Target, a RimJ/RimL family protein N-acetyltransferase from Bacteroidota (possibly a single domain of it): MNPPKRLVYLKPSKEDFDRFYEIHSDPETNLFNPNGAMNEAKAEQSYATLLDHWDKYSFGTWCISEKANPAYVIGFGGLDHRPYGTELKLNLGYRFDKKFWGKGYATELANHVIDHGFSELGKKEIFAIVRPNHLASIKVLEKCNMKLIDELNDVPNKKNSLIYQIHKAAYIIEKQ

Starting design, a 79-residue minibinder: SEEEEDEESERKFLKALKELKEEGKLSPKAAKQVSQGLRSKEGKYAMKRLARYARQEGLSEDEYRKAAQHYVAYLARLA

Predicted starting complex, target first:
Amino acid sequence: MNPPKRLVYLKPSKEDFDRFYEIHSDPETNLFNPNGAMNEAKAEQSYATLLDHWDKYSFGTWCISEKANPAYVIGFGGLDHRPYGTELKLNLGYRFDKKFWGKGYATELANHVIDHGFSELGKKEIFAIVRPNHLASIKVLEKCNMKLIDELNDVPNKKNSLIYQIHKAAYIIEKQ
Amino acid sequence: SEEEEDEESERKFLKALKELKEEGKLSPKAAKQVSQGLRSKEGKYAMKRLARYARQEGLSEDEYRKAAQHYVAYLARLA
């Protein structure tokens, strides 16, 4: 039995920047981000990249609300092309307002965009990268049947980040 | 136009506030705080976002009205 859908997804626009900045500048929502919370200049650059991705590829990071309250954005998440070291990979990422943590929303989003990427966008594999001490995020990736496949030394003087992956072929077999 | 959609969305939210007051679901203090929240930068953003959502998803009048009521109720809980 499929769980009921609780999230809705809209393509972001320029008007969503202030909410993006609010969420990404909060130290608590960035506790495990090695670069910390974003200042405004970094947020502007990151958001421009997010919008450019949509323009170039016609998919990207969604602006997310609860279905019950679609006027209020609670997070950002989706698939984007991102360098893992020197290689470009299709990356799954998300960030939710801390007030909405603990509701299973990250798992719901991840499952939604994985299915969309394989079923609608014709992608063959999806990756995620996570700090090893971010246990909650690791659990989300595991619940979505992603597998640890590699590490990346991308944060100076700290443990390597973990790289998770799911293949379309494995996804199809599991959905029988 | 976007200006006309924004005005329609504002009317939906003000109507939602009126309906919840008439149903006895908001104290006078909560209703005042909701009204102030709707005029804030955050409230105006929410009105624009709901208008975009309604257009993209083809919301019925009833669905649009209920979504506006949920946001009004959300603002009331913050009070």

The site combined target strand residues V8 to L10 and C63 to S65, the K11 to S13 loop, a charged helical patch (E15, D16, D18, R19) and the A68 to V73 loop. In the starting design, binder helix 3 spanned the charged patch and the strands, while helix 4 lay along the A68 to V73 loop. All structures and binding outcomes here are predictions from a modeled interface, not measurements.

## Variant 1: K41→R

Binder K41, in helix 3, formed a salt bridge with target D18. The predicted outcome of K41→R was essentially no change in affinity, and lysine stayed.

Arginine kept the salt bridge, and binder R49 gained a hydrogen bond to the backbone of target C63. Either positive side chain seemed an adequate partner for D18.

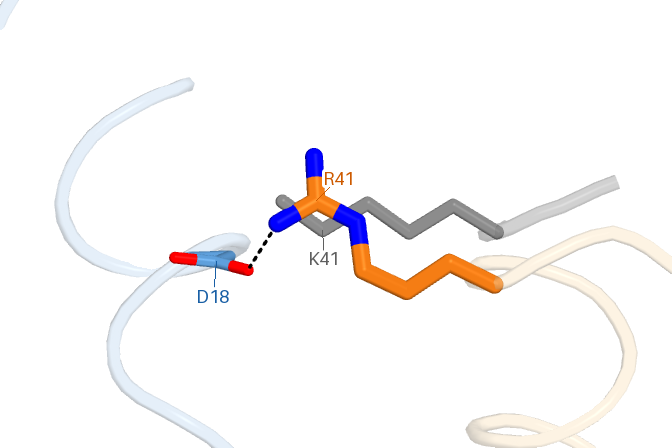
K41→R beside target D18, with the old side chain in gray, the new one in orange and target residues in blue. In every panel, a dashed line is a polar contact in that particular model; the description keeps to bonds found in a majority of the models.

## Variant 2: L50→K

Binder L50, also in helix 3, only grazed target P70 and A71. With L50→K, the binder was expected to bind worse than the working design, so leucine remained.

The variant could not be placed reliably on the target, leaving no contacts to interpret. A charge may have been unwelcome beside these nonpolar residues.

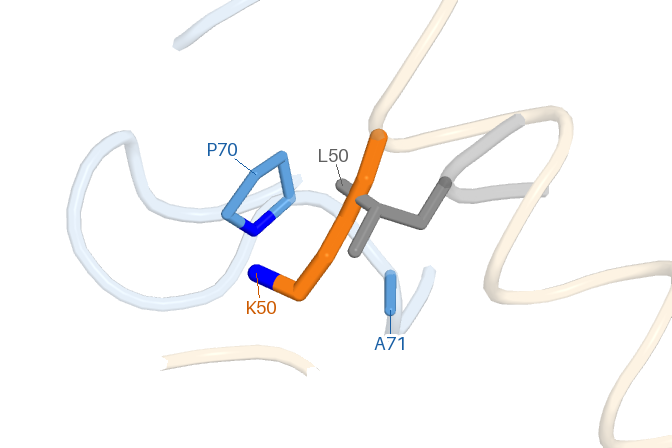
L50→K with target P70 and A71.

## Variant 3: Y74→F

Binder Y74, in helix 4, lay against target Y72 and hydrogen-bonded to it. The binder bearing Y74→F was predicted to hold the target better, and it became the working design.

Phenylalanine gave up the hydrogen bond but kept the packing, while binder R52 gained a hydrogen bond to the backbone of target K11. The ring was probably the useful part; a hydroxyl's bond does not always repay the cost of shedding water.

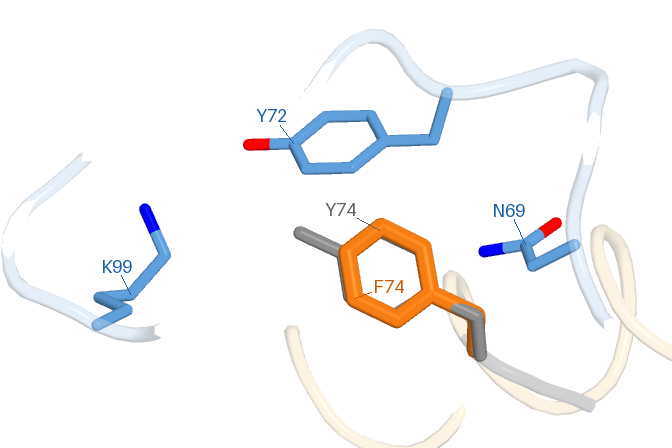
Y74→F with target N69, Y72 and K99.

## Variant 4: A46→M

Binder A46, in helix 3, made only light contact with target A71. For A46→M, the prediction was a large loss of affinity, and alanine was kept.

No dependable pose emerged. One plausible reading is that the helix passed too close to the target here to accommodate a long side chain.

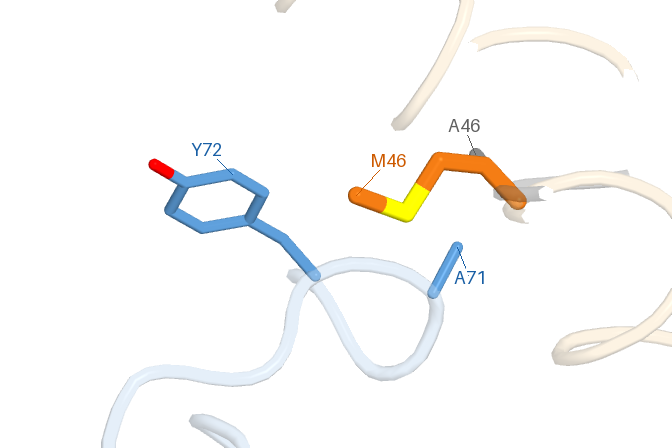
A46→M with target A71 and Y72.

## Variant 5: H70→S

In the working design, binder H70 of helix 4 rested on target A68. With H70→S in place, the binder was expected to bind far better, and the replacement was carried forward.

Serine hydrogen-bonded to the backbone of target A68 and packed against N69. The backbone of binder Y71 also gained a hydrogen bond to target N69. The small polar side chain likely let helix 4 settle closer to the loop.

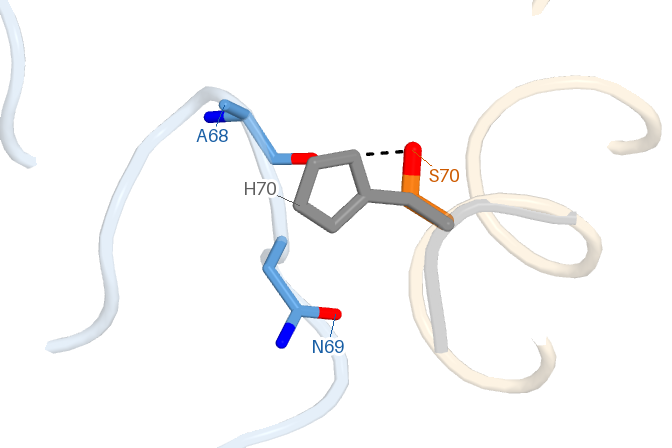
H70→S with target A68 and N69.

## Variant 6: Q36→R

Binder Q36, in helix 2, had no lasting contact with the target. The Q36→R variant was modeled as binding about as well as the working design, and it was not adopted.

Arginine found no steady partner either, presumably because the position lay too far from the target.

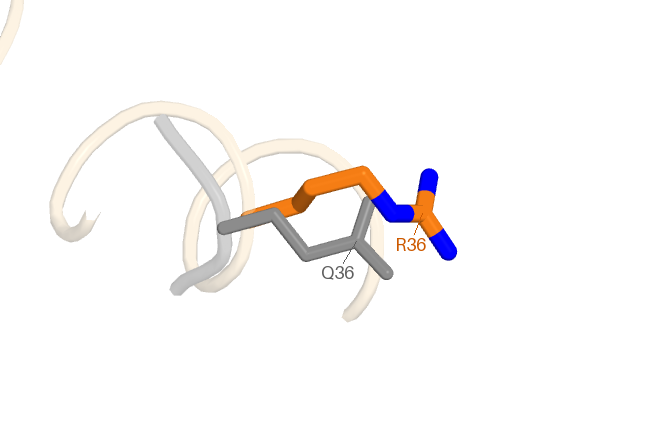
Q36→R, with no target residue near enough to be drawn.

## Variant 7: R49→Y

Binder R49, in helix 3, packed against target L10, A71 and V73, and hydrogen-bonded to S65 and the backbones of C63 and P70. The predicted outcome of R49→Y was a large gain of affinity, making this the new working design.

Tyrosine lost those hydrogen bonds but packed against target L10, C63, A71 and V73. Binder L50 now pressed on target A71, binder R52 gained a salt bridge with target E15, and binder Q56 bonded to the target K11 backbone, though binder Y53 left target L10. This mostly nonpolar pocket appeared to suit an aromatic ring better than a charged group.

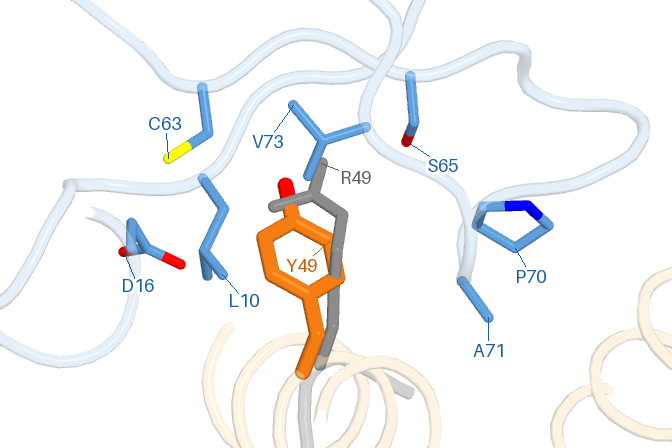
R49→Y with target L10, D16, C63, S65, P70, A71 and V73.

## Variant 8: R52→Y

Binder R52, a turn further along, formed salt bridges with target E15 and D16, hydrogen-bonded to S13 and the K11 backbone, and packed against L10. With R52→Y, the binder was expected to bind far worse, so arginine stayed.

Tyrosine kept the contacts with L10 and K11 but lost the rest. Binder Y53 regained target L10, but binder L50 left target A71 and binder Q56 lost its bonds to the target backbone. Removing the positive charge from this acidic patch was the likely cause.

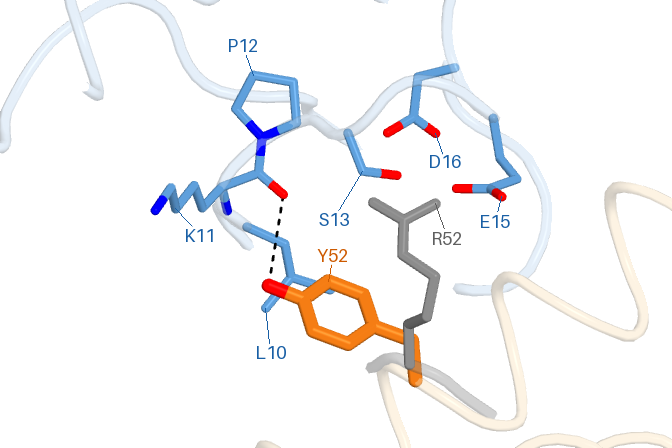
R52→Y with target L10, K11, P12, S13, E15 and D16.

## Variant 9: L50→I

By now binder L50 sat against target A71. The binder bearing L50→I was predicted to hold the target far less well, and leucine was retained.

As with lysine, the pose was uncertain, so contacts offered no explanation. Isoleucine is as nonpolar as leucine but branches nearer the backbone and favors helices less. Together, the two variants suggested that leucine's particular shape mattered, perhaps for the binder's own packing.

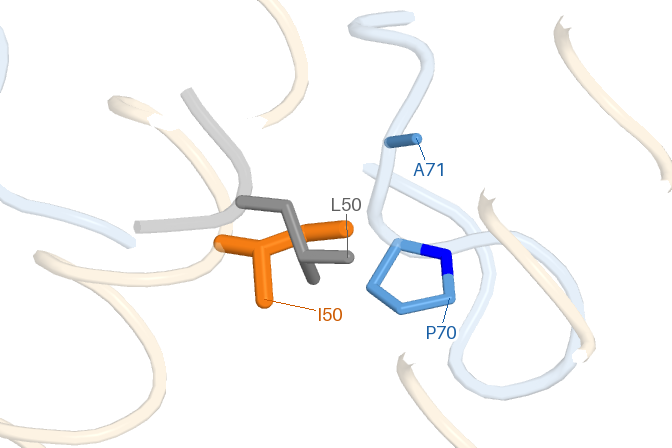
L50→I with target P70 and A71.

## Variant 10: E2→V

Binder E2, in helix 1, lay near the like charge of target E15. For E2→V, the prediction was about the same affinity, and the working design stood.

Valine removed the pairing of negative charges but made no steady contact. Any repulsion was probably weak at the exposed end of the chain.

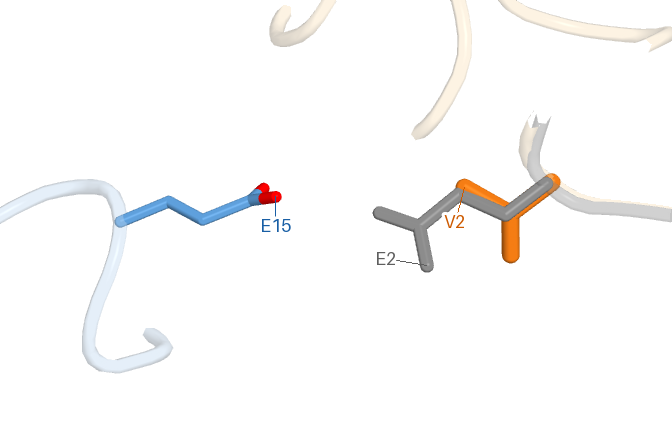
E2→V with target E15.

## Variant 11: A46→N

Binder A46 still just brushed target A71. With A46→N, the binder was expected to bind far worse, and alanine again remained.

Asparagine packed against target A71, binder Y49 bonded to target S65, and binder Y53 reached target L10. However, binder Y45 left target V73, binder R52 lost its salt bridge with target E15, and the binder Y71 backbone lost its bond to target N69. As with methionine, extra bulk at this position may have pushed the binder out of its seat.

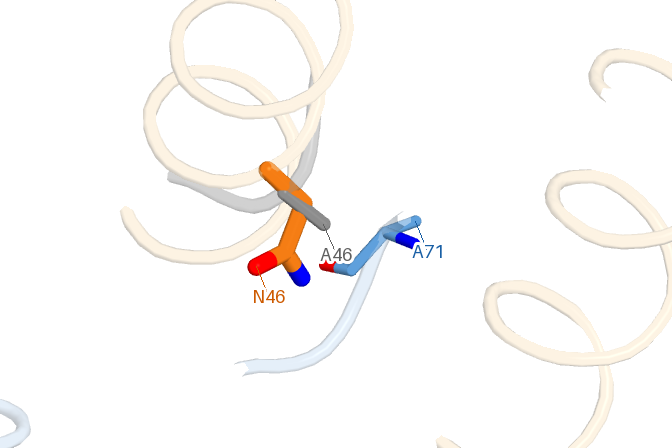
A46→N with target A71.

## Variant 12: Y49→E

Binder Y49 occupied the pocket lined by target L10, C63, A71 and V73. The Y49→E variant was modeled as binding far more weakly than the working design, which kept its tyrosine.

Glutamate still touched A71 and V73, but lost L10 and C63 and put a negative charge near target D16. Binder Y45 gained contact with target E15, while binder R52 lost its salt bridge to it and binder L50 left target A71. With both arginine and glutamate trailing tyrosine, the pocket seemed to prefer an uncharged ring, and repulsion from D16 probably added to glutamate's cost.

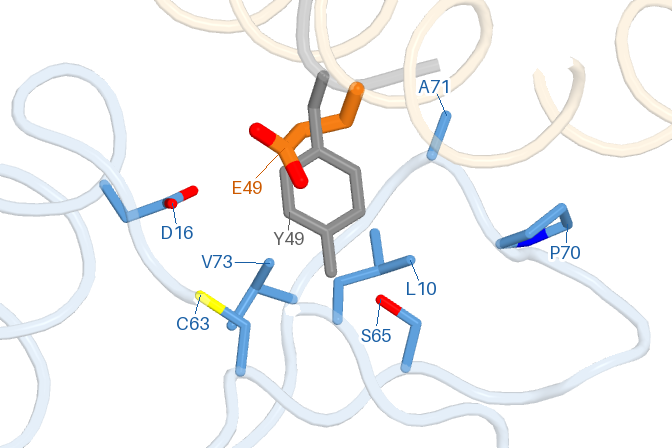
Y49→E with target L10, D16, C63, S65, P70, A71 and V73.

## Variant 13: Q56→A

Binder Q56, in helix 3, hydrogen-bonded to the backbones of target Y9 and K11 and packed against L10. The predicted outcome of Q56→A was little change in affinity, and glutamine stayed.

Alanine lost the hydrogen bonds and scarcely reached L10, while binder A46 sat more firmly on target A71. Those bonds may have been worth little more than the bonds to water that replaced them.

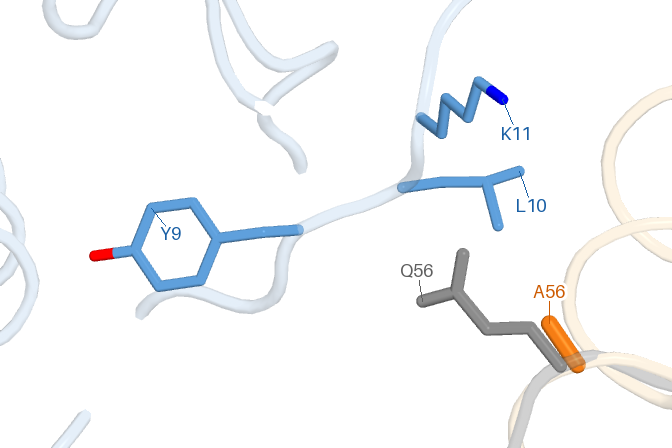
Q56→A with target Y9, L10 and K11.

## Variant 14: S60→T

Binder S60, in the loop between helices 3 and 4, made no sustained target contact. With S60→T, the binder was expected to bind about equally well, and serine was kept.

Threonine also stayed clear of the target. Binder Y53 picked up contact with target L10, apparently to little effect.

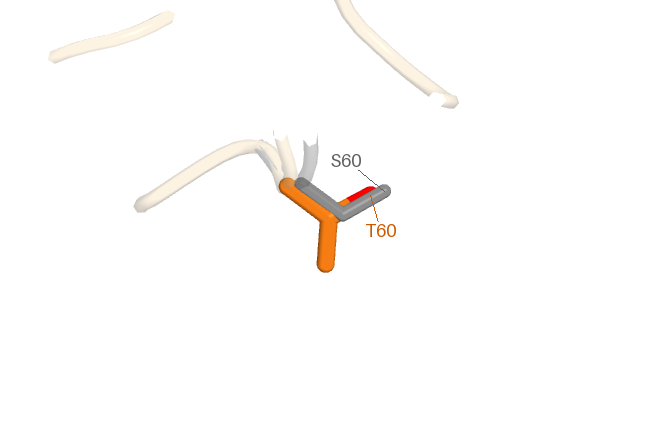
S60→T, with no target residue within drawing range.

## Variant 15: R39→K

Binder R39, in helix 2, had no steady partner on the target. The binder bearing R39→K was predicted to hold on about as well as the working design, which was left unchanged.

Lysine made no stable contact either, consistent with a charge-preserving replacement outside the interface.

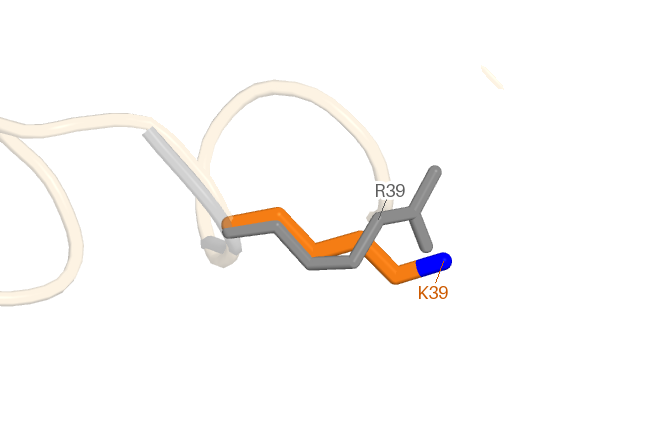
R39→K, with no target residue close enough to be shown.

## The final design

The best design carried R49→Y + H70→S + Y74→F. It was predicted to bind far better than the starting design, and its interface was modeled with confidence.

Final sequence: SEEEEDEESERKFLKALKELKEEGKLSPKAAKQVSQGLRSKEGKYAMKYLARYARQEGLSEDEYRKAAQSYVAFLARLA

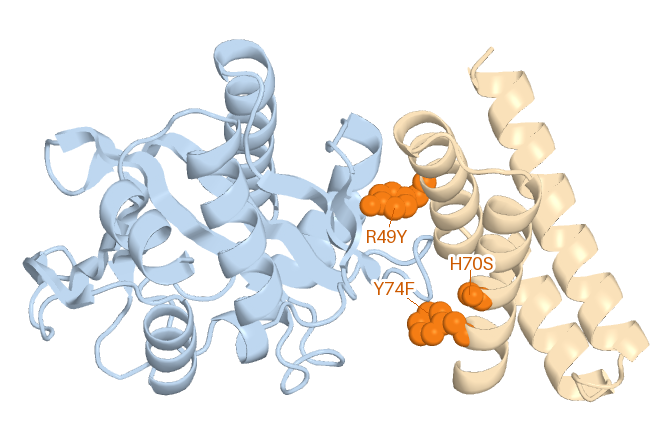
The final complex, with the target in pale blue, the binder in pale orange and side chains that differ from the start as orange spheres.

## What the predictions favor for this target

On helix 3, the predictions favored tyrosine at binder position 49, in the pocket of target L10, C63, A71 and V73, and arginine at 52, facing target E15 and D16. On helix 4, they favored a small hydrogen-bonding serine at 70, against target A68 and N69, and phenylalanine at 74, on target Y72. Beside target A71, alanine at 46 and leucine at 50 outperformed the alternatives tried.

Binder Y45, Y53, A67 and Y71 also packed against the target but were never varied, so their preferences remain untested. Lysine and arginine served alike at 41, and the replacements at 2, 36, 39, 56 and 60 made little predicted difference.

The predictions argued against charge at 49, loss of the arginine at 52, added bulk at 46, and lysine or isoleucine at 50. They also cautioned against keeping a side chain for its hydrogen bonds alone, since positions 49 and 74 both improved on giving them up.